# Exploring a minibinder for a PaaI family thioesterase

The target is a PaaI family thioesterase from Actinomycetota. The site is a stretch of beta sheet bordered by an arginine-rich loop, and the starting design, a 68-residue minibinder, lays two helices against it. All structures here are computed, and so is every verdict on whether a substitution helps, hurts or preserves binding; nothing is measured.

Target sequence: MTHERSLFVPWDRPSPMLDAIGGFARHVSDPLRAGFTVDAPKTNARGLLHGGVIAAIGDVAIGYALAVRSDPPAGLVTVNLSCDLLGTARAGDWVDVLITPTRAGRRLAAGTATFTSTRVIAHVTALFMPAVPVGGPTGDRAAVAS

Starting binder: SYSEAELRQMLKVLRRMKARIVELAEALGMTVSVVNGKYSITVDMDEDNPEKEEVEELVEDMLEMLNP

The two are predicted to dock like this:
């Protein structure tokens, strides 16, 4: 009987960066849950999960969770991304990603993601600001990231 | 409903998030002070600065995250 992993589906907003690292999965109904198998594009030369992949997935997953809750008109722009890399995962391992959106204010949003295999292997913390719409009252710049 | 270990981990994450907010404020040219565990933020800008309301709203969000 398939259980919790059957509730995860491939990420449905592809990008060249996500495609290059083999993508990741989101929970079908809970925007605070994501996960992935450590496949070849996610590994370093020793077959271990690359810390940069953790940062990239954390940035996307936290931003999505915050954006679903706050529905910002032009999206969110990452303004700070920090990682505590506490352990490793090997090729073939499943990594669970749990997002805790700490706050979504009018000008600043923040959240964390906890990456867990057999134990917690990383925390990612991210800060976002609402993107400034092109041609809006204060902005003539498009969103840079996220 | 949180275990002691879970509470300790949550406090570490919160402390790191506060540190990142302080770094962001300082990178934006704000001055952050802490007295008896309470954060305050000052910004040196002219009263007629067209971005004044936006900056004040950002400072409000920062302070709510720093002083929950």
């Amino acid at each position: 009987m398939t259980h919790e992993r059957s509730l995860f589906v491939p990420w449905d907003r592809p990008s060249p960066m996500l495609d290059a690292i083999g993508g990741f999965a989101r929970h079908v109904s809970d925007p605070l849950r994501a996960g992935f198998t450590v496949d070849a594009p996610k590994t370093n030369a020793r077959g271990l999960l690359h810390g940069g992949v953790i940062a990239a997935i954390g940035d996307v997953a936290i931003g999505y969770a915050l954006a679903v809750r706050s529905d910002p008109p032009a999206g969110l722009v990452t303004v700070n991304l920090s990682c505590d890399l506490l352990g490793t995962a090997r090729a073939g391992d499943w990594v669970d990603v749990l997002i805790t959106p700490t706050r979504a204010g009018r000008r600043l949003a923040a959240g964390t993601a906890t990456f867990t295999s057999t134990r917690v292997i990383a925390h990612v913390t991210a800060l976002f600001m609402p993107a400034v719409p092109v041609g809006g009252p204060t902005g003539d710049r498009a969103a840079v990231a996220s | 409903s949180y275990s002691e270990a879970e509470l300790r981990q949550m406090l570490k994450v919160l402390r790191r998030m506060k540190a990142r907010i302080v770094e962001l404020a300082e990178a934006l040219g704000m001055t952050v002070s802490v007295v008896n565990g309470k954060y305050s933020i000052t910004v040196d800008m002219d009263e007629d600065n067209p971005e004044k309301e936006e900056v004040e709203e950002l400072v409000e969000d920062m302070l709510e995250m720093l002083n929950p």

The binder's first helix crosses the target's strands, including S82, D84, A110 and L127. Its second runs beside the target's R103 and G105–L108 loop. Each variant carries substitutions in the best binder so far, called the parent.

## M17Y and E64Q

Q: In the first helix, M17 rests on the target's T102, A110 and G111. In the second, E64 forms a salt bridge with target R103. Would the M17Y/E64Q variant outcompete the parent?

A: No, it is predicted to lose badly, with no reliable bound arrangement. Tyrosine's rigid ring may fit poorly against the sheet, and glutamine gives up a charge, but their effects cannot be separated.

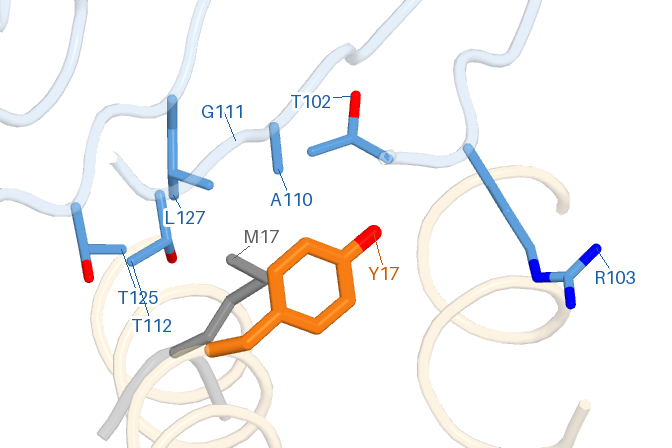
M17Y near target T102, A110 and G111, with the old side chain gray, the new one orange and target residues blue. Only one of the repeated predictions is pictured each time, with dashes for its possible hydrogen bonds; the text goes by what most predictions agree on, which may be fewer bonds.

## D61T and E64W

Q: The second helix's D61 touches target G105 and hydrogen-bonds to the backbone of R106, R107 and L108, while E64 pairs with target R103. Is the D61T/E64W variant worse at binding?

A: Yes, it is computed to be far worse, and its placement is uncertain. Threonine may be a poor stand-in for a carboxylate facing backbone amides, and tryptophan adds bulk while removing another negative charge.

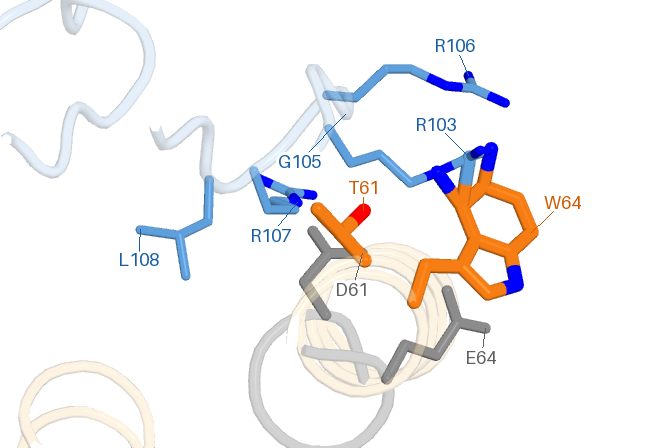
D61T and E64W beside target R103 and G105–L108.

## R20K and D61K

Q: The first helix's R20 hydrogen-bonds to target S82 and leans on L127, and D61 holds the target loop. Do R20K and D61K make the association less stable?

A: Yes, the modelled association is much less stable, without a dependable structure. Lysine at 61 is a reasonable suspect, since it brings positive charge to an already positive loop.

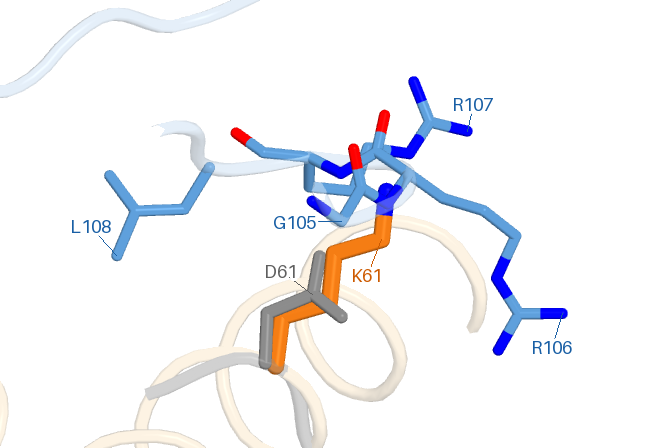
D61K laid onto the parent's pose beside target G105–L108.

## Q9T, R16H and R20P

Q: Along the first helix, Q9 hydrogen-bonds to target H123, R16 pairs with target D84, and R20 contacts target S82 and L127. Do Q9T, R16H and R20P weaken or strengthen binding?

A: They weaken predicted binding. T9 only grazes target T112, H16 brushes target S82, and P20 sits against target N80. The binder also loses I21's contact with target L127. Missing polar bonds and proline's strain on a helix could both contribute.

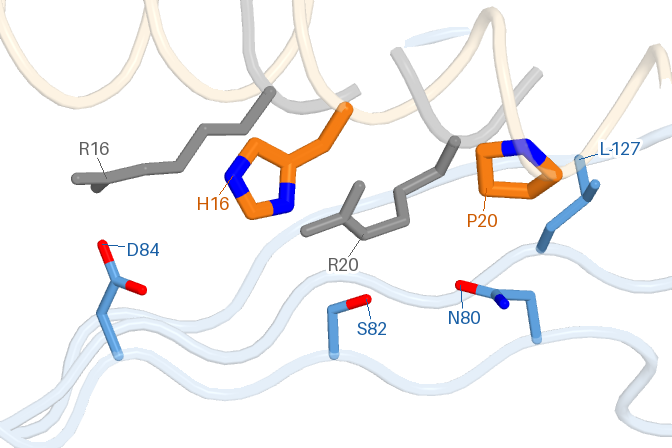
R20P and R16H with target N80, S82, D84 and L127.

## M17I and E64D

Q: The parent is still the starting design, with M17 on target T102, A110 and G111, and E64 paired with target R103. Is the M17I/E64D variant predicted to bind more strongly?

A: Yes, it appears to, and it becomes the parent. I17 keeps methionine's contacts and adds target T112, while binder L58 gains target L108. D64 hardly reaches target R103, and R20 leaves target S82. Better hydrophobic packing may outweigh those losses, though neither substitution is tested alone.

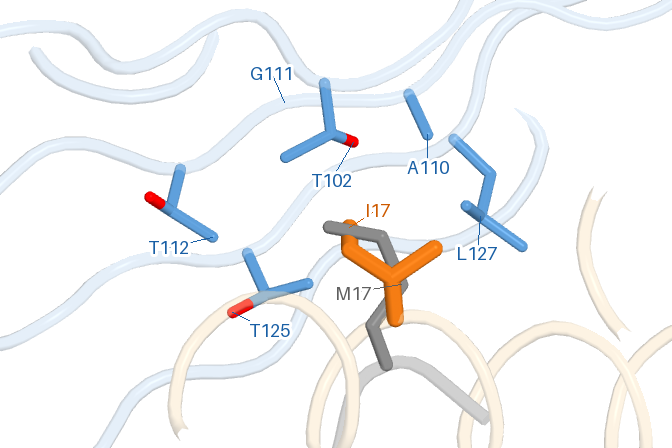
M17I against target T102, A110, G111 and T112.

## R20V, E23K and D61E

Q: R20 now lies on target N80 and L127, nearby E23 skims that same N80, and D61 bonds to the target loop's backbone. Would R20V, E23K and D61E disrupt binding?

A: Yes, severe disruption is predicted, leaving no trustworthy contacts to explain it. Valine is a poor helix former, lysine reverses a charge and glutamate lengthens a side chain, so the cause remains open.

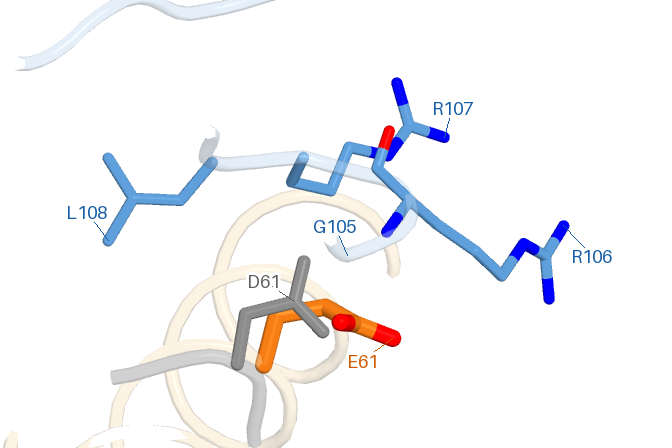
D61E placed on the parent's pose next to target G105–L108.

## I21V, D61M and D64E

Q: The first helix's I21 contacts target L127, D61 holds the target loop, and D64 sits at the fringe of target R103. Would the I21V/D61M/D64E variant outcompete the parent?

A: No, it is expected to lose by a wide margin, with no convincing docked structure. Methionine cannot reproduce aspartate's hydrogen bonds to the loop, which offers one plausible explanation.

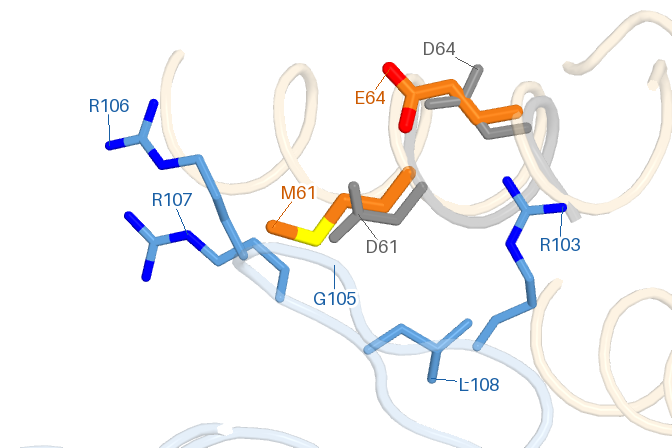
D61M and D64E overlaid on the parent's pose with target R103 and G105–L108.

## E54P and D61P

Q: In the second helix, E54 forms a salt bridge with target R107, while D61 engages that loop's backbone. Is the E54P/D61P variant a worse binder?

A: Yes, the prediction is far worse, and the binding mode is unresolved. Both acids disappear, and prolines, which lack the amide hydrogen a helix relies on, probably distort this segment.

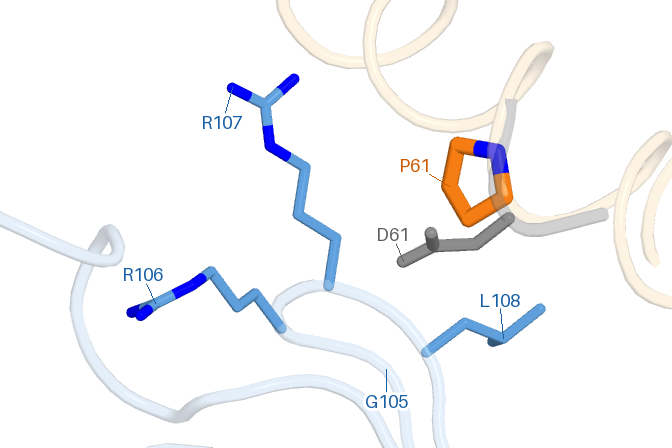
D61P beside target G105–L108.

## I21V and D64E

Q: I21 rests on target L127, and D64 makes only glancing contact with target R103. Do I21V and D64E make the association less stable?

A: No, computed stability is about the same, and the parent stays. V21 still reaches target L127, and E64 restores the salt bridge to target R103 without evident net benefit. Adding D61M to this pair gave a severe predicted loss earlier, so that loss traces to position 61.

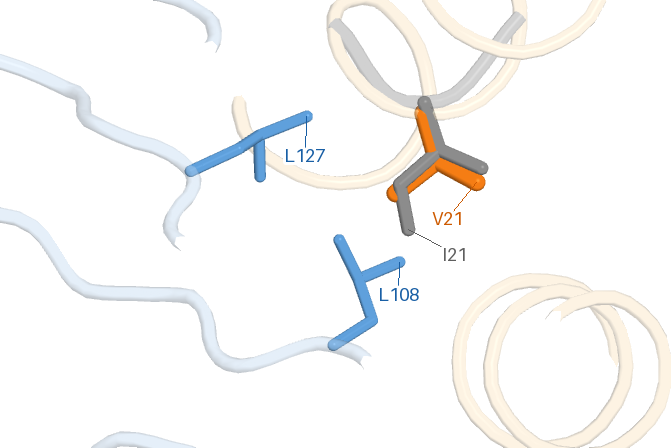
I21V near target L108 and L127.

## R20A and L28K

Q: R20 lies against target N80 and L127, while L28, farther along the first helix, just brushes target M129. Do R20A and L28K weaken or strengthen binding?

A: They strengthen modelled binding, and both are carried forward. A20 retains target N80, K28 settles against target M129, and binder K12 gains a salt bridge to target D84, although I17 loses target G111 and T112. Alanine may steady the helix while lysine's long hydrocarbon stem supplies packing; either could account for the gain.

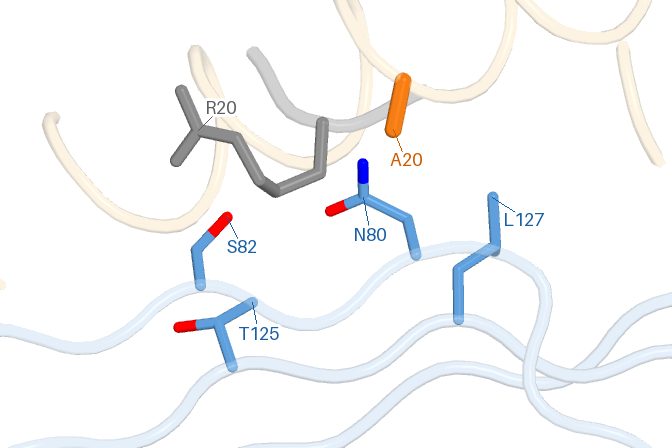
R20A with target N80, S82, T125 and L127.

## L14R, R16K and D61E

Q: The first helix's L14 grazes target T102, R16 pairs with target D84, and D61 touches target G105 and L108 while bonding to the loop backbone. Is the L14R/R16K/D61E variant predicted to bind more strongly?

A: Yes, it appears stronger and becomes the parent. E61 preserves the backbone bonds and adds a salt bridge to target R103, which binder D64 now pairs with too. K16 keeps target D84 and gains S82 and T125, while R14 has no lasting target contact.

Glutamate's reach and lysine's fit may both help. D61E also appeared alongside R20V and E23K, so that earlier loss probably reflects those companions or the different parent.

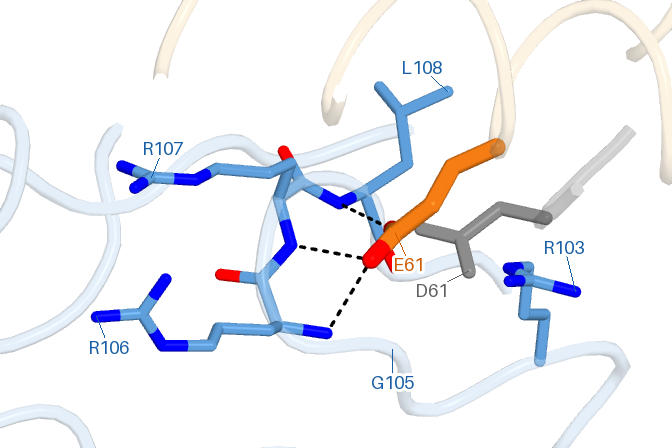
D61E beside target R103 and G105–L108.

## E57Q and E61Q

Q: The second helix's E57 forms salt bridges with target R106 and R107, and E61 engages target R103 and the loop backbone. Would E57Q and E61Q disrupt binding?

A: Yes, predicted binding declines. Both glutamines still touch target R107, but the salt bridges vanish, as does the backbone bond to target R106. Since glutamine is close to glutamate in size, charge is the likely difference.

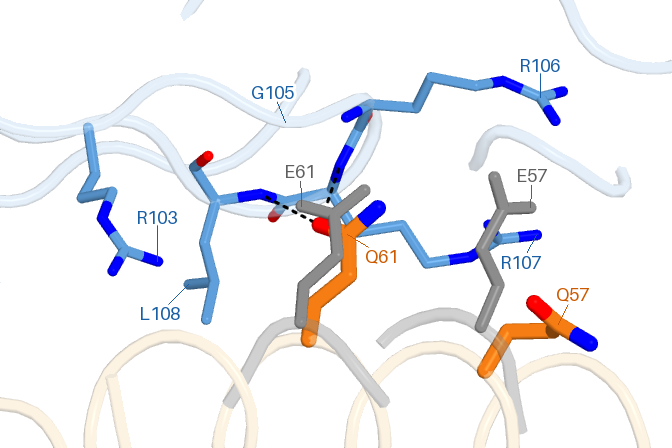
E61Q and E57Q with target R103 and G105–L108.

## I17G, L58I and E61F

Q: I17 covers target T102, A110 and T125. On the second helix, L58 contacts target R107, L108 and M129, and E61 holds target R103 and the loop. Would the I17G/L58I/E61F variant outcompete the parent?

A: No, it is predicted to fall far behind, with no credible placement. Glycine removes a packing side chain, isoleucine reshapes another, and phenylalanine cannot replace a carboxylate's bonds. Any of these might contribute.

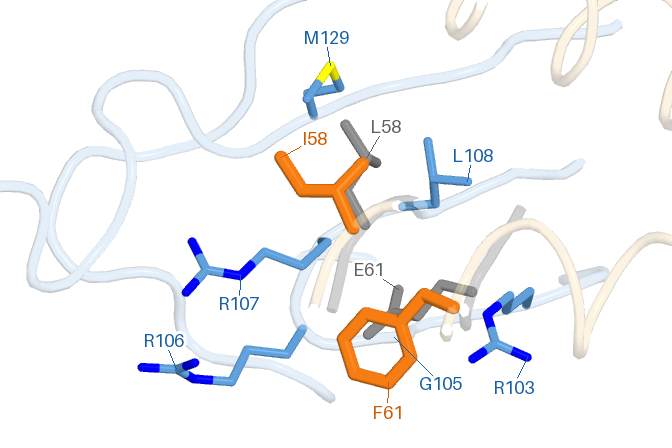
E61F and L58I laid onto the parent's pose near target R103, G105–L108 and M129.

## I21R, E51S and E61D

Q: I21 touches target L127, E51 in a binder loop hydrogen-bonds to target T138, and E61 spans target R103 and the adjoining loop. Is the I21R/E51S/E61D variant worse at binding?

A: Yes, it is computed to be much worse, and no clear complex emerges. Earlier parents accommodated aspartate at 61, so suspicion leans toward arginine's charge meeting a hydrophobic patch, though I21R is not isolated.

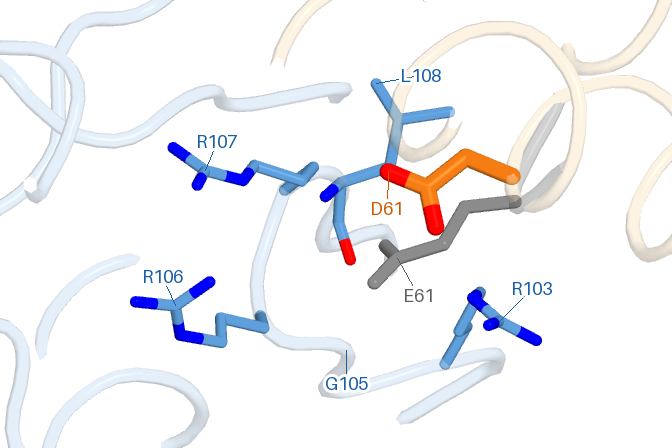
E61D superimposed on the parent's pose beside target R103 and G105–L108.

## V13L, E61D and M65Y

Q: The first helix's V13 sits on target T112. The second helix's E61 and M65 both contact target R103, with E61 also holding the loop. Do V13L, E61D and M65Y make the association less stable?

A: Yes, the modelled association becomes less stable. L13 adds target H123 and Y65 adds target T102, but K16 loses target T125. D61 keeps the backbone bonds while losing target R103, suggesting that extra bulk elsewhere does not compensate for the shorter acid.

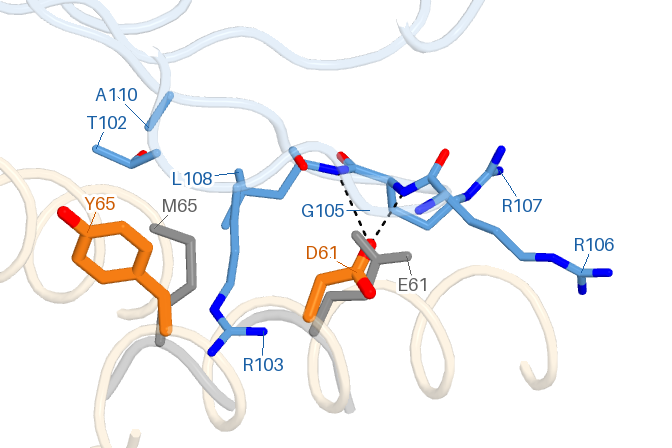
E61D and M65Y near target T102, R103, G105–L108 and A110.

## E51H and E61N

Q: E51 hydrogen-bonds to target T138, and E61 links target R103 with the loop backbone. Do E51H and E61N weaken or strengthen binding?

A: They are predicted to weaken it. H51 finds no consistent partner, and N61 keeps the backbone bonds without the salt bridge. Either lost interaction could explain the decline.

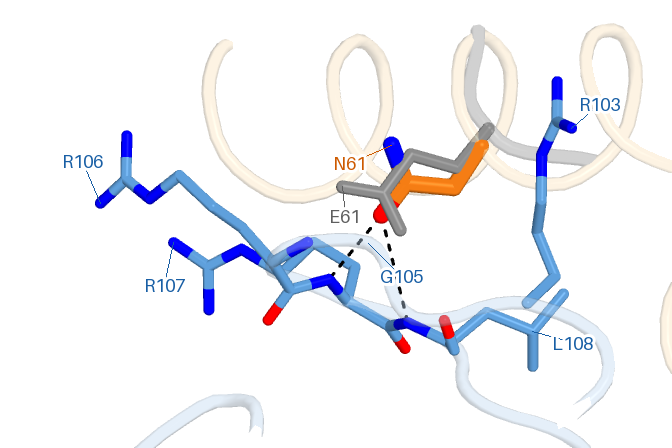
E61N beside target R103 and G105–L108.

## What this target wants

The best design carries L14R, R16K, M17I, R20A, L28K, D61E and E64D. It is predicted to bind far better than the start, with a confidently modelled interface.

Final binder: SYSEAELRQMLKVRRKIKAAIVELAEAKGMTVSVVNGKYSITVDMDEDNPEKEEVEELVEEMLDMLNP

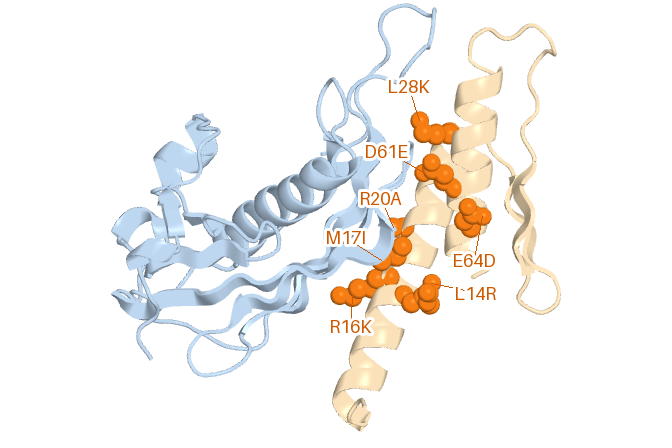
The final complex, with the target pale blue, the binder pale orange and side chains that differ from the start as orange spheres.

The predictions favor an acidic second helix facing the target's arginines. Binder position 61 has the clearest preference: every variant without an acid there fares worse, although each carries other substitutions too. Aspartate and glutamate both bond to the target's R106–L108 backbone, and glutamate also reaches R103. Binder E54, E57 and D64 extend this acidic face, while E51 contacts target T138.

Against the sheet, the predictions favor moderately sized hydrophobic side chains at binder positions 13, 17, 21 and 58, supported by L24, M62 and M65. The best design also places K12 and K16 by target D84, a small alanine at 20 by target N80, and K28 along target M129.

The changes to avoid, judging mostly from combined substitutions, are neutral or positive residues at binder position 61, proline within either helix, glycine or tyrosine at 17, and arginine at 21.